Interviewer: The target is a cupin from Brevibacterium.

Target sequence: MSFSIIDVGSELLERAADEPTKLATKRIPSDNAAIVRILIAMRTGAQLSDHPNPGEAVITIHRGAATLTGESGEAIALDSGETADIPQETHRLDADRDTIAVLTLIHRSRLQS

Starting minibinder sequence: MREIFKKYFPKYSDGSIDDAIDILFSLVGRRVSDEIVERFLKEFVKKYPNELLNAVFYLYKEVSS

Predicted structure:
């Protein structure tokens, strides 16, 4: 029933080295359809480029360090163990080190289905 | 669906493609038709080649309005 973020994330970091964007992702299984968690593994220097906010979301850094930058230019540097709300604007994520992160999204509409 | 994603993201492994599709269906909460996805991906990769995860986020916003 449990999922090892660090073990699976470490495997994803190895895969990320061979990916075109130096990042790799996997959905963390959940029985709750209202919760989507995405494990993101990024090699140092990788960028998840500007994209729209996918909804109500938070990001947590489990290993490494990454910087979350909104289109306003405000940046939040996150070290291992730190978490932040994803901005409600277009944003990007930059890996300052080899990083294992989890993006957690909540679908409020699915809380009543 | 795998073959459509592989067509537009040929540098990605089958595992990476499968993981991206799993994320897409989880975000949308249902399967998305092959026709809708291919129409979107054809235009998306002209501007943003190789951005597999971002394709998923943009596609999710496209089909979930």
């Amino acid at each position: 029933m449990s999922f090892s973020i660090i073990d699976v994330g470490s495997e994803l970091l190895e895969r990320a080295a061979d990916e075109p964007t130096k990042l790799a992702t996997k959905r963390i299984p959940s029985d709750n359809a209202a919760i989507v968690r995405i494990l993101i593994a990024m090699r140092t220097g990788a960028q998840l480029s500007d994209h729209p906010n996918p909804g109500e979301a938070v990001i947590t850094i489990h290993r490494g360090a990454a910087t979350l930058t909104g289109e306003s230019g405000e940046a939040i540097a996150l070290d291992s163990g730190e978490t932040a709300d994803i901005p409600q604007e277009t944003h990007r994520l930059d890996a300052d080190r080899d990083t294992i992160a989890v993006l957690t999204l909540i679908h409020r509409s699915r809380l009543q289905s | 669906m795998r073959e459509i994603f592989k067509k537009y993201f040929p540098k990605y492994s089958d595992g990476s493609i499968d993981d991206a599709i799993d994320i897409l269906f989880s975000l949308v909460g249902r399967r998305v038709s092959d026709e809708i996805v291919e129409r979107f991906l054809k235009e998306f990769v002209k501007k943003y080649p190789n951005e597999l995860l971002n394709a998923v986020f943009y596609l999710y916003k496209e089909v979930s309005s």

Designer: All structures and outcomes here come from computation, so each verdict reflects a predicted interface rather than a measured affinity.

Interviewer: The first round changes the binder's K to L at position 11. What happens?

Designer: Predicted binding is essentially unchanged. Both side chains rest against target P20 from a binder loop, so the more hydrophobic leucine offers no evident advantage. The starting design remains the baseline.

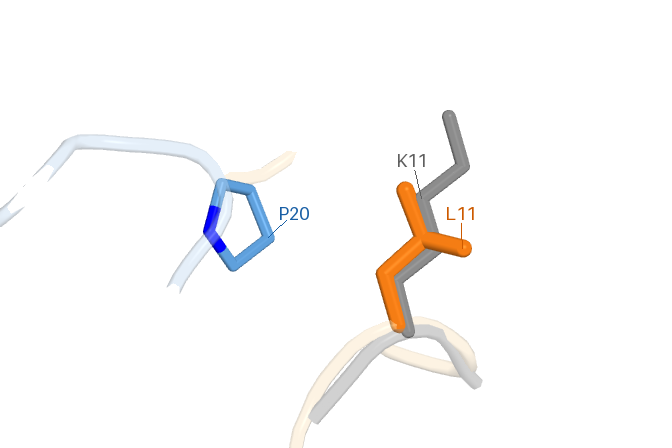
K to L at position 11 beside target P20, with the old side chain gray, the new one orange and target residues blue. Throughout, dashed lines are the polar contacts of just the one model drawn; the text follows the consensus of the predictions, so the two can differ.

Interviewer: What about Y to W at position 60, in helix 4?

Designer: That is predicted to be harmless, but brings no gain and is not kept. Tyrosine touches target P54 and H107 and hydrogen-bonds to the histidine. Tryptophan keeps P54 but trades H107 for target L105, while binder N54 loses a hydrogen bond to target S49.

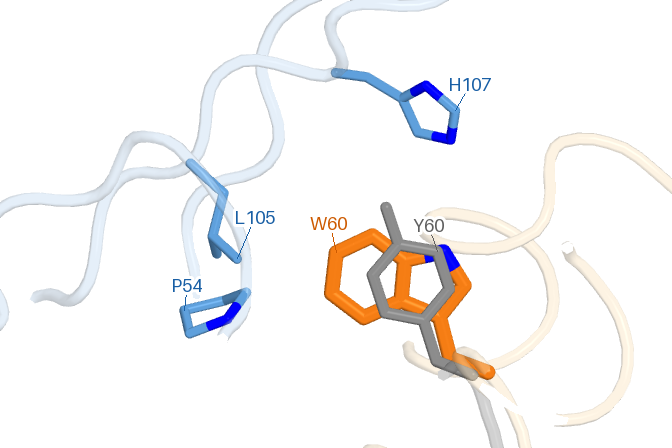
Y to W at position 60, with target P54, L105 and H107.

Interviewer: And Y to D at position 60?

Designer: This substitution is predicted to boost binding. Aspartate gives up target P54 but still touches and hydrogen-bonds to H107. Binder L27 shifts from target V36 to H107, binder F57 gains target P52, and binder V28 loses a backbone hydrogen bond to target R110. A compact polar partner for the histidine may let its neighbors settle better. D60 joins the baseline.

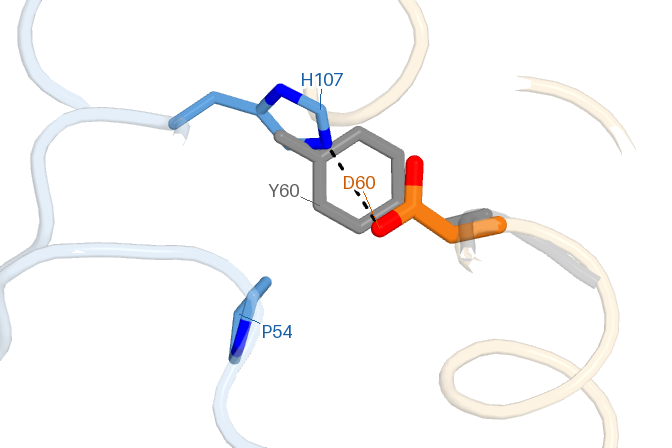
Y to D at position 60, with target P54 and H107.

Interviewer: How does N to S at position 54, also in helix 4, fare?

Designer: Predicted binding is weaker, so asparagine stays. It hydrogen-bonds to the backbones of target S49 and D50 and to the S49 side chain, and lies against H51. The shorter serine keeps only the S49 backbone bond. Farther away, binder S16 and D19 lose their respective links to target R15 and K26.

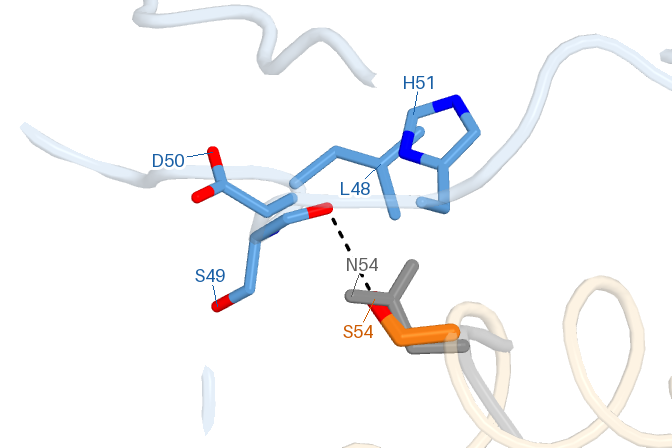
N to S at position 54, with target L48, S49, D50 and H51.

Interviewer: And N to A at position 54?

Designer: It too is predicted to diminish binding and is dropped. Alanine's methyl group cannot hydrogen-bond and only grazes target L48, and the same distant links disappear. Both results suggest that reaching the target backbone around D50 matters.

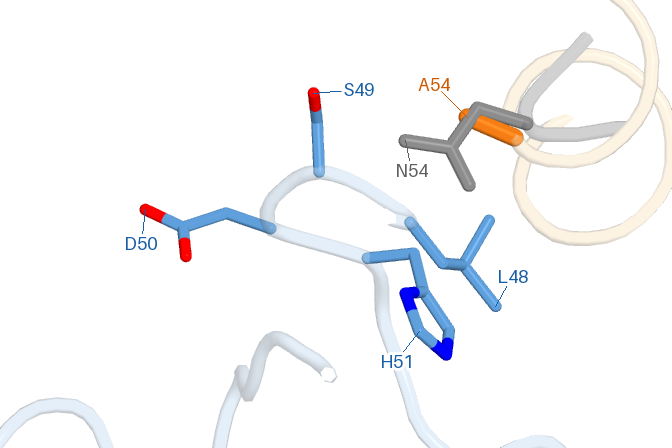
N to A at position 54, with target L48, S49, D50 and H51.

Interviewer: What does Y to W at position 58 do?

Designer: Predicted binding is stronger, and W58 is carried forward. Either ring, projecting from helix 4, lies against target H51 and P52 and hydrogen-bonds to the D50 backbone. Binder L53 gains target L23, and binder N54 shifts its packing from target H51 to S49, though some polar links to target R15 and K26 go. The broader indole may cover this loop better, but the contacts alone do not settle it.

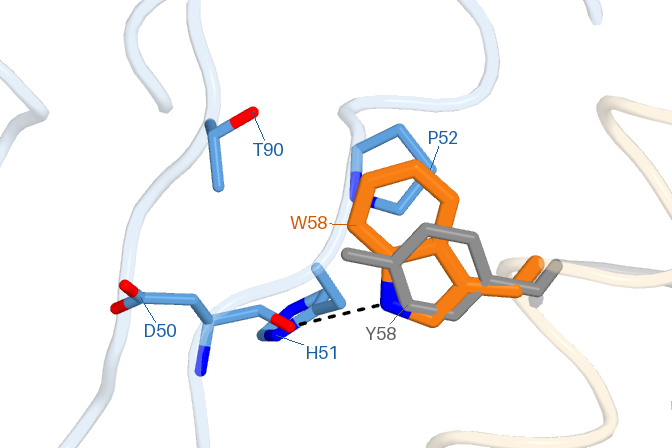
Y to W at position 58, with target D50, H51, P52 and T90.

Interviewer: Over in helix 2, what comes of S to R at position 26?

Designer: Predicted binding holds level, so serine stays. Its backbone hydrogen bond to target R110 gives way to arginine's bonds with the target N32 and A33 backbones and contact with R27 and V36. However, the new positive charge sits near target R27 and R110, and repulsion may cancel those gains.

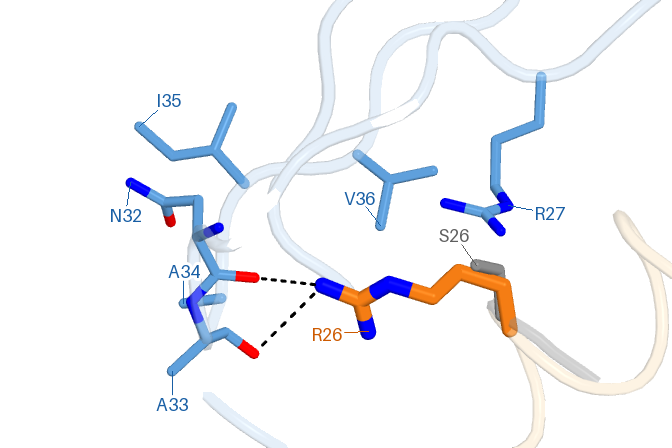
S to R at position 26, with target R27, N32, A33 and V36.

Interviewer: And L to V at position 27, next door?

Designer: It is predicted to be neutral, and the baseline stands. Leucine touches target P54, L105 and H107, with its backbone bonding to H107 and R110. Valine retains only P54. The contacts do not explain why that costs so little.

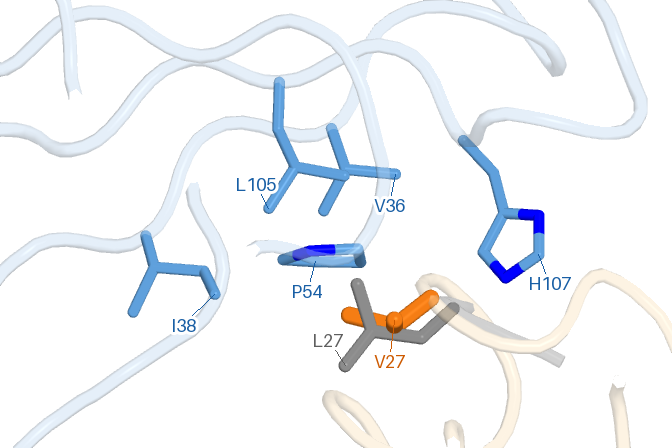
L to V at position 27, with target P54, L105 and H107.

Interviewer: This round has D to E at position 19, in helix 2. What is the outcome?

Designer: There is no appreciable change in predicted binding, so aspartate remains. It forms a salt bridge with target R15, whereas the longer glutamate leans on target K26. Either acid seems acceptable beside this basic patch.

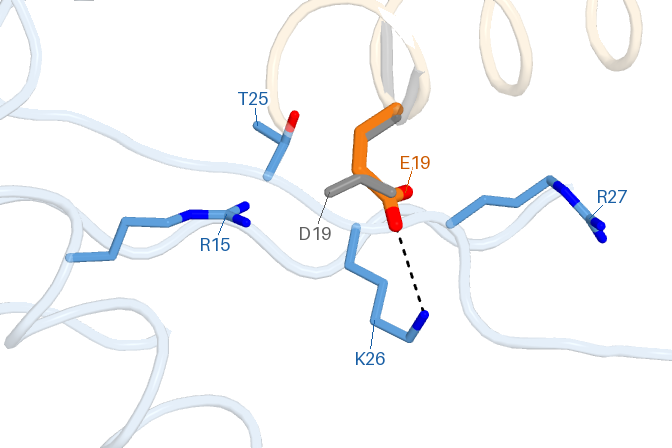
D to E at position 19, with target R15, T25, K26 and R27.

Interviewer: What about N to D at position 54?

Designer: Predicted binding is far weaker, and the substitution is rejected. Aspartate still touches and hydrogen-bonds to target S49, but loses the D50 backbone. It matches asparagine in size while replacing a hydrogen-bond donor with a negative charge, probably a poor trade beside backbone carbonyls and an acidic residue.

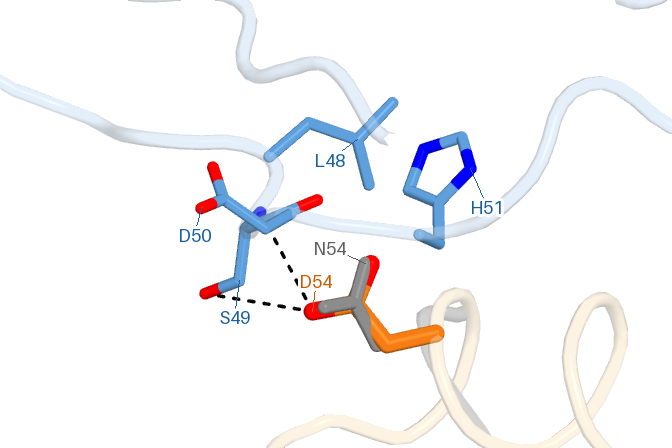
N to D at position 54, with target L48, S49, D50 and H51.

Interviewer: And F to R at position 57, a turn along helix 4?

Designer: That is predicted to be very harmful, so phenylalanine stays. Its ring nestles among target I38, H51, P54 and L103, while arginine merely brushes P54 and L103. Binder L27 also loses target P54 and L105. This largely nonpolar patch probably cannot compensate for stripping water from a charged group.

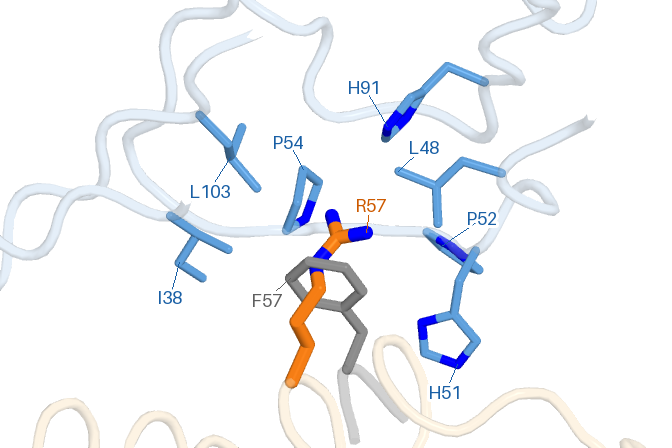
F to R at position 57, with target I38, H51, P54 and L103.

Interviewer: How does K to L at position 11 fare on the current baseline?

Designer: Again, predicted binding hardly moves, and lysine is retained. Both residues still touch target P20, so the changes in helix 4 have revealed no new preference in this loop.

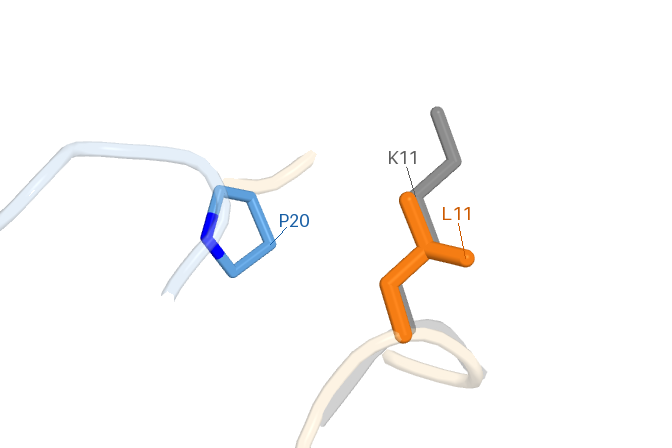
K to L at position 11, with target P20.

Interviewer: What follows from K to D at position 61, in helix 4?

Designer: The charge reversal is predicted to make little difference and is not adopted. Aspartate keeps lysine's contact with target P52 and adds a salt bridge to target R108, while binder W58 gains packing with target D50. The salt bridge may only repay the cost of displacing water.

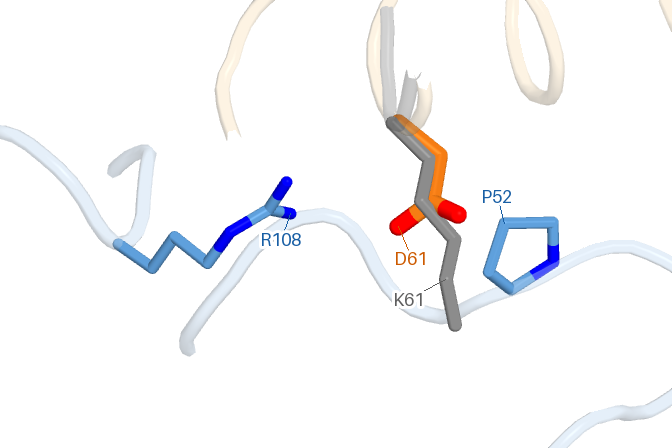
K to D at position 61, with target P52 and R108.

Interviewer: And N to T at position 50, in a loop?

Designer: Predicted binding is about the same, leaving the baseline as it is. Both small polar residues sit against target P20, a contact that apparently does not require the amide.

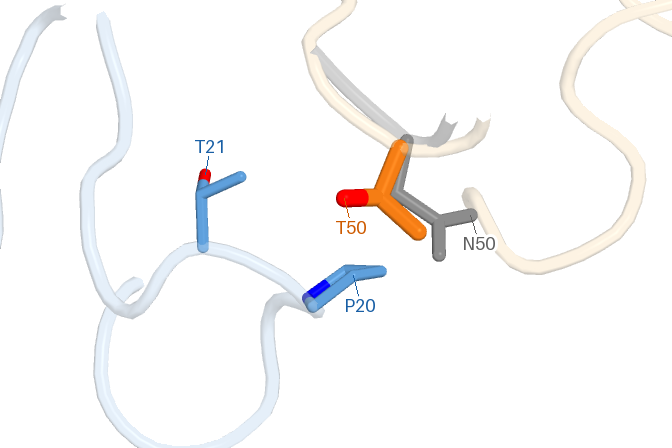
N to T at position 50, with target P20 and T21.

Interviewer: What happens with G to W at position 29, in the loop after helix 2?

Designer: It is predicted to diminish binding sharply, so glycine stays. Glycine scarcely reaches target R110, while tryptophan touches target A33, S109 and R110 and hydrogen-bonds to S109. Packing also rearranges at binder L27, L53 and N54. The added contacts do not explain the decline; perhaps the loop needs glycine's flexibility, or the bulk shifts the binder.

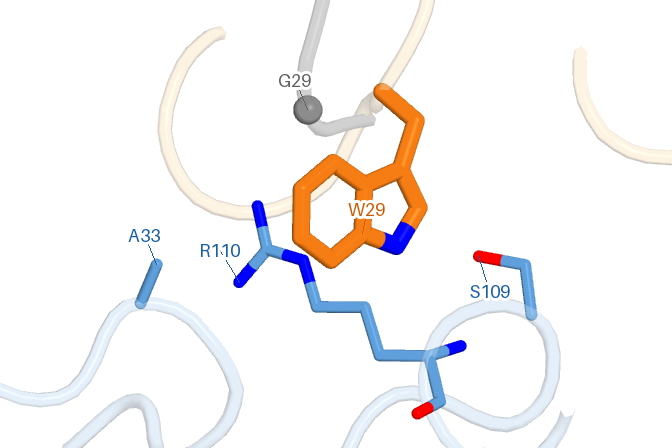
G to W at position 29, with target A33, S109 and R110.

Interviewer: How about L to N at position 53, in helix 4?

Designer: This is predicted to be helpful, and N53 enters the baseline. Leucine touches target L23, T25 and L48. Asparagine gives up L48 but keeps the others and hydrogen-bonds to T25, which may suit a polar partner. Binder D19 also regains its salt bridge to target K26, and binder W58 settles against target D50, although binder N54 loses its bond to the target S49 backbone.

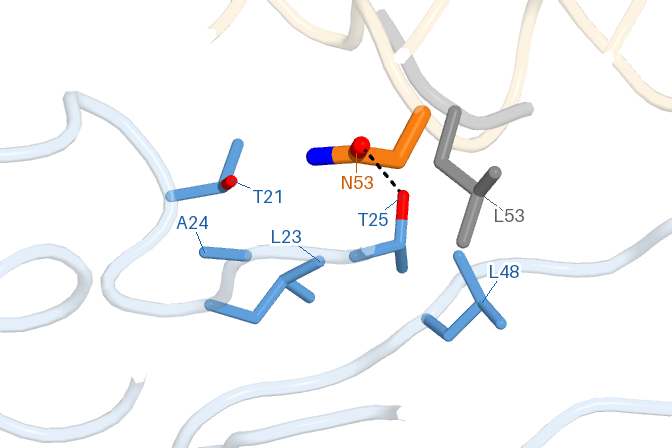
L to N at position 53, with target L23, T25 and L48.

Interviewer: What does N to Y at position 54 give?

Designer: Much weaker predicted binding, so asparagine is kept. Tyrosine lies against target S49 and H51 but lacks the bond to the D50 backbone. Binder W58 loses both its hydrogen bond and its packing with target D50, suggesting that the large ring also disturbs its neighbor.

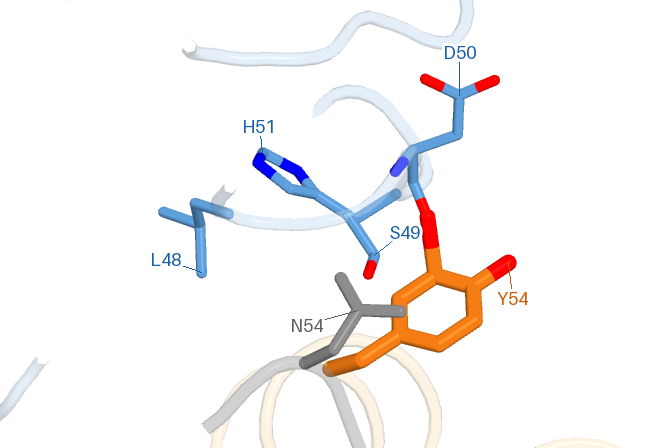
N to Y at position 54, with target L48, S49, D50 and H51.

Interviewer: And E to M at position 51, in a loop?

Designer: It is predicted to be harmless, without a benefit that would change the baseline. Glutamate only skims target T21 and S49, and methionine only S49, so this position probably contributes little directly.

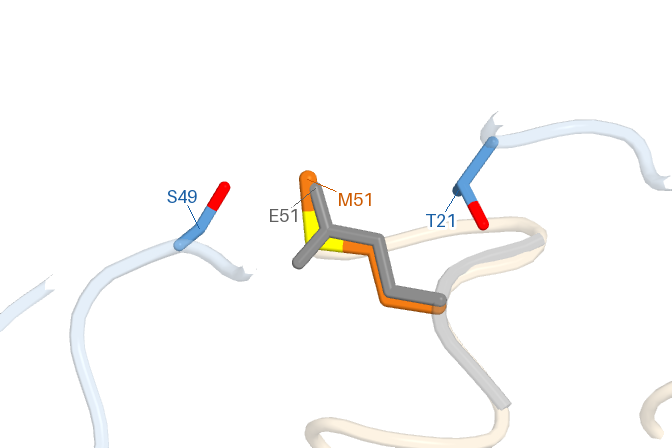
E to M at position 51, with target T21 and S49.

Interviewer: Which design comes out best overall?

Designer: The one combining Y to D at position 60, Y to W at position 58 and L to N at position 53. Its predicted binding is far stronger than the starting design's, and its interface is modelled with confidence.

Final sequence: MREIFKKYFPKYSDGSIDDAIDILFSLVGRRVSDEIVERFLKEFVKKYPNELNNAVFWLDKEVSS

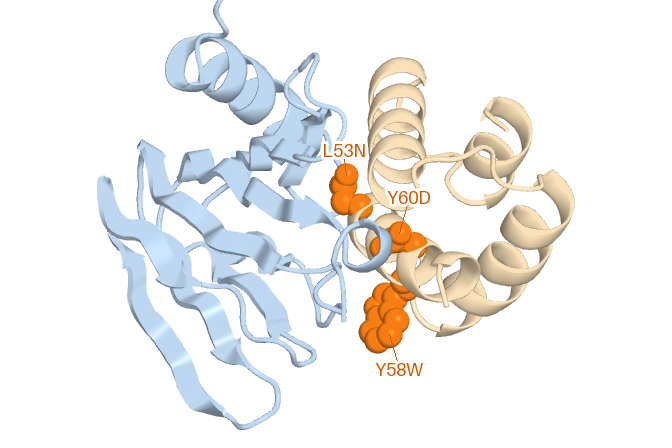
The whole final complex, with the target pale blue, the binder pale orange and side chains that differ from the start as orange spheres.

Interviewer: What does this target want from a binder?

Designer: The predictions favor a helix 4 that surrounds a hydrophobic anchor with well-placed hydrogen bonds. Binder F57 supplies the ring for target I38, H51, P54 and L103. Binder N54's amide and W58's indole both bond to the target D50 backbone, with the indole also covering H51 and P52. Compact polar residues suit the flanks: binder N53 for target T25, and binder D60 for target H107.

In helix 2, the acidic D19 and D22 face target R15, K26 and R27, while binder I23 and L27 provide nonpolar packing. Binder Y12 and S16 meet the target loop from E19 to T21. Of these, only positions 19 and 27 are varied, and each tolerates a conservative substitution. Binder positions 11, 26, 50, 51 and 61 also accept the alternatives tried.

The predictions argue against arginine at binder position 57, tryptophan in place of G29, and replacing N54, where serine, alanine, aspartate and tyrosine all forfeit the bond to the target D50 backbone.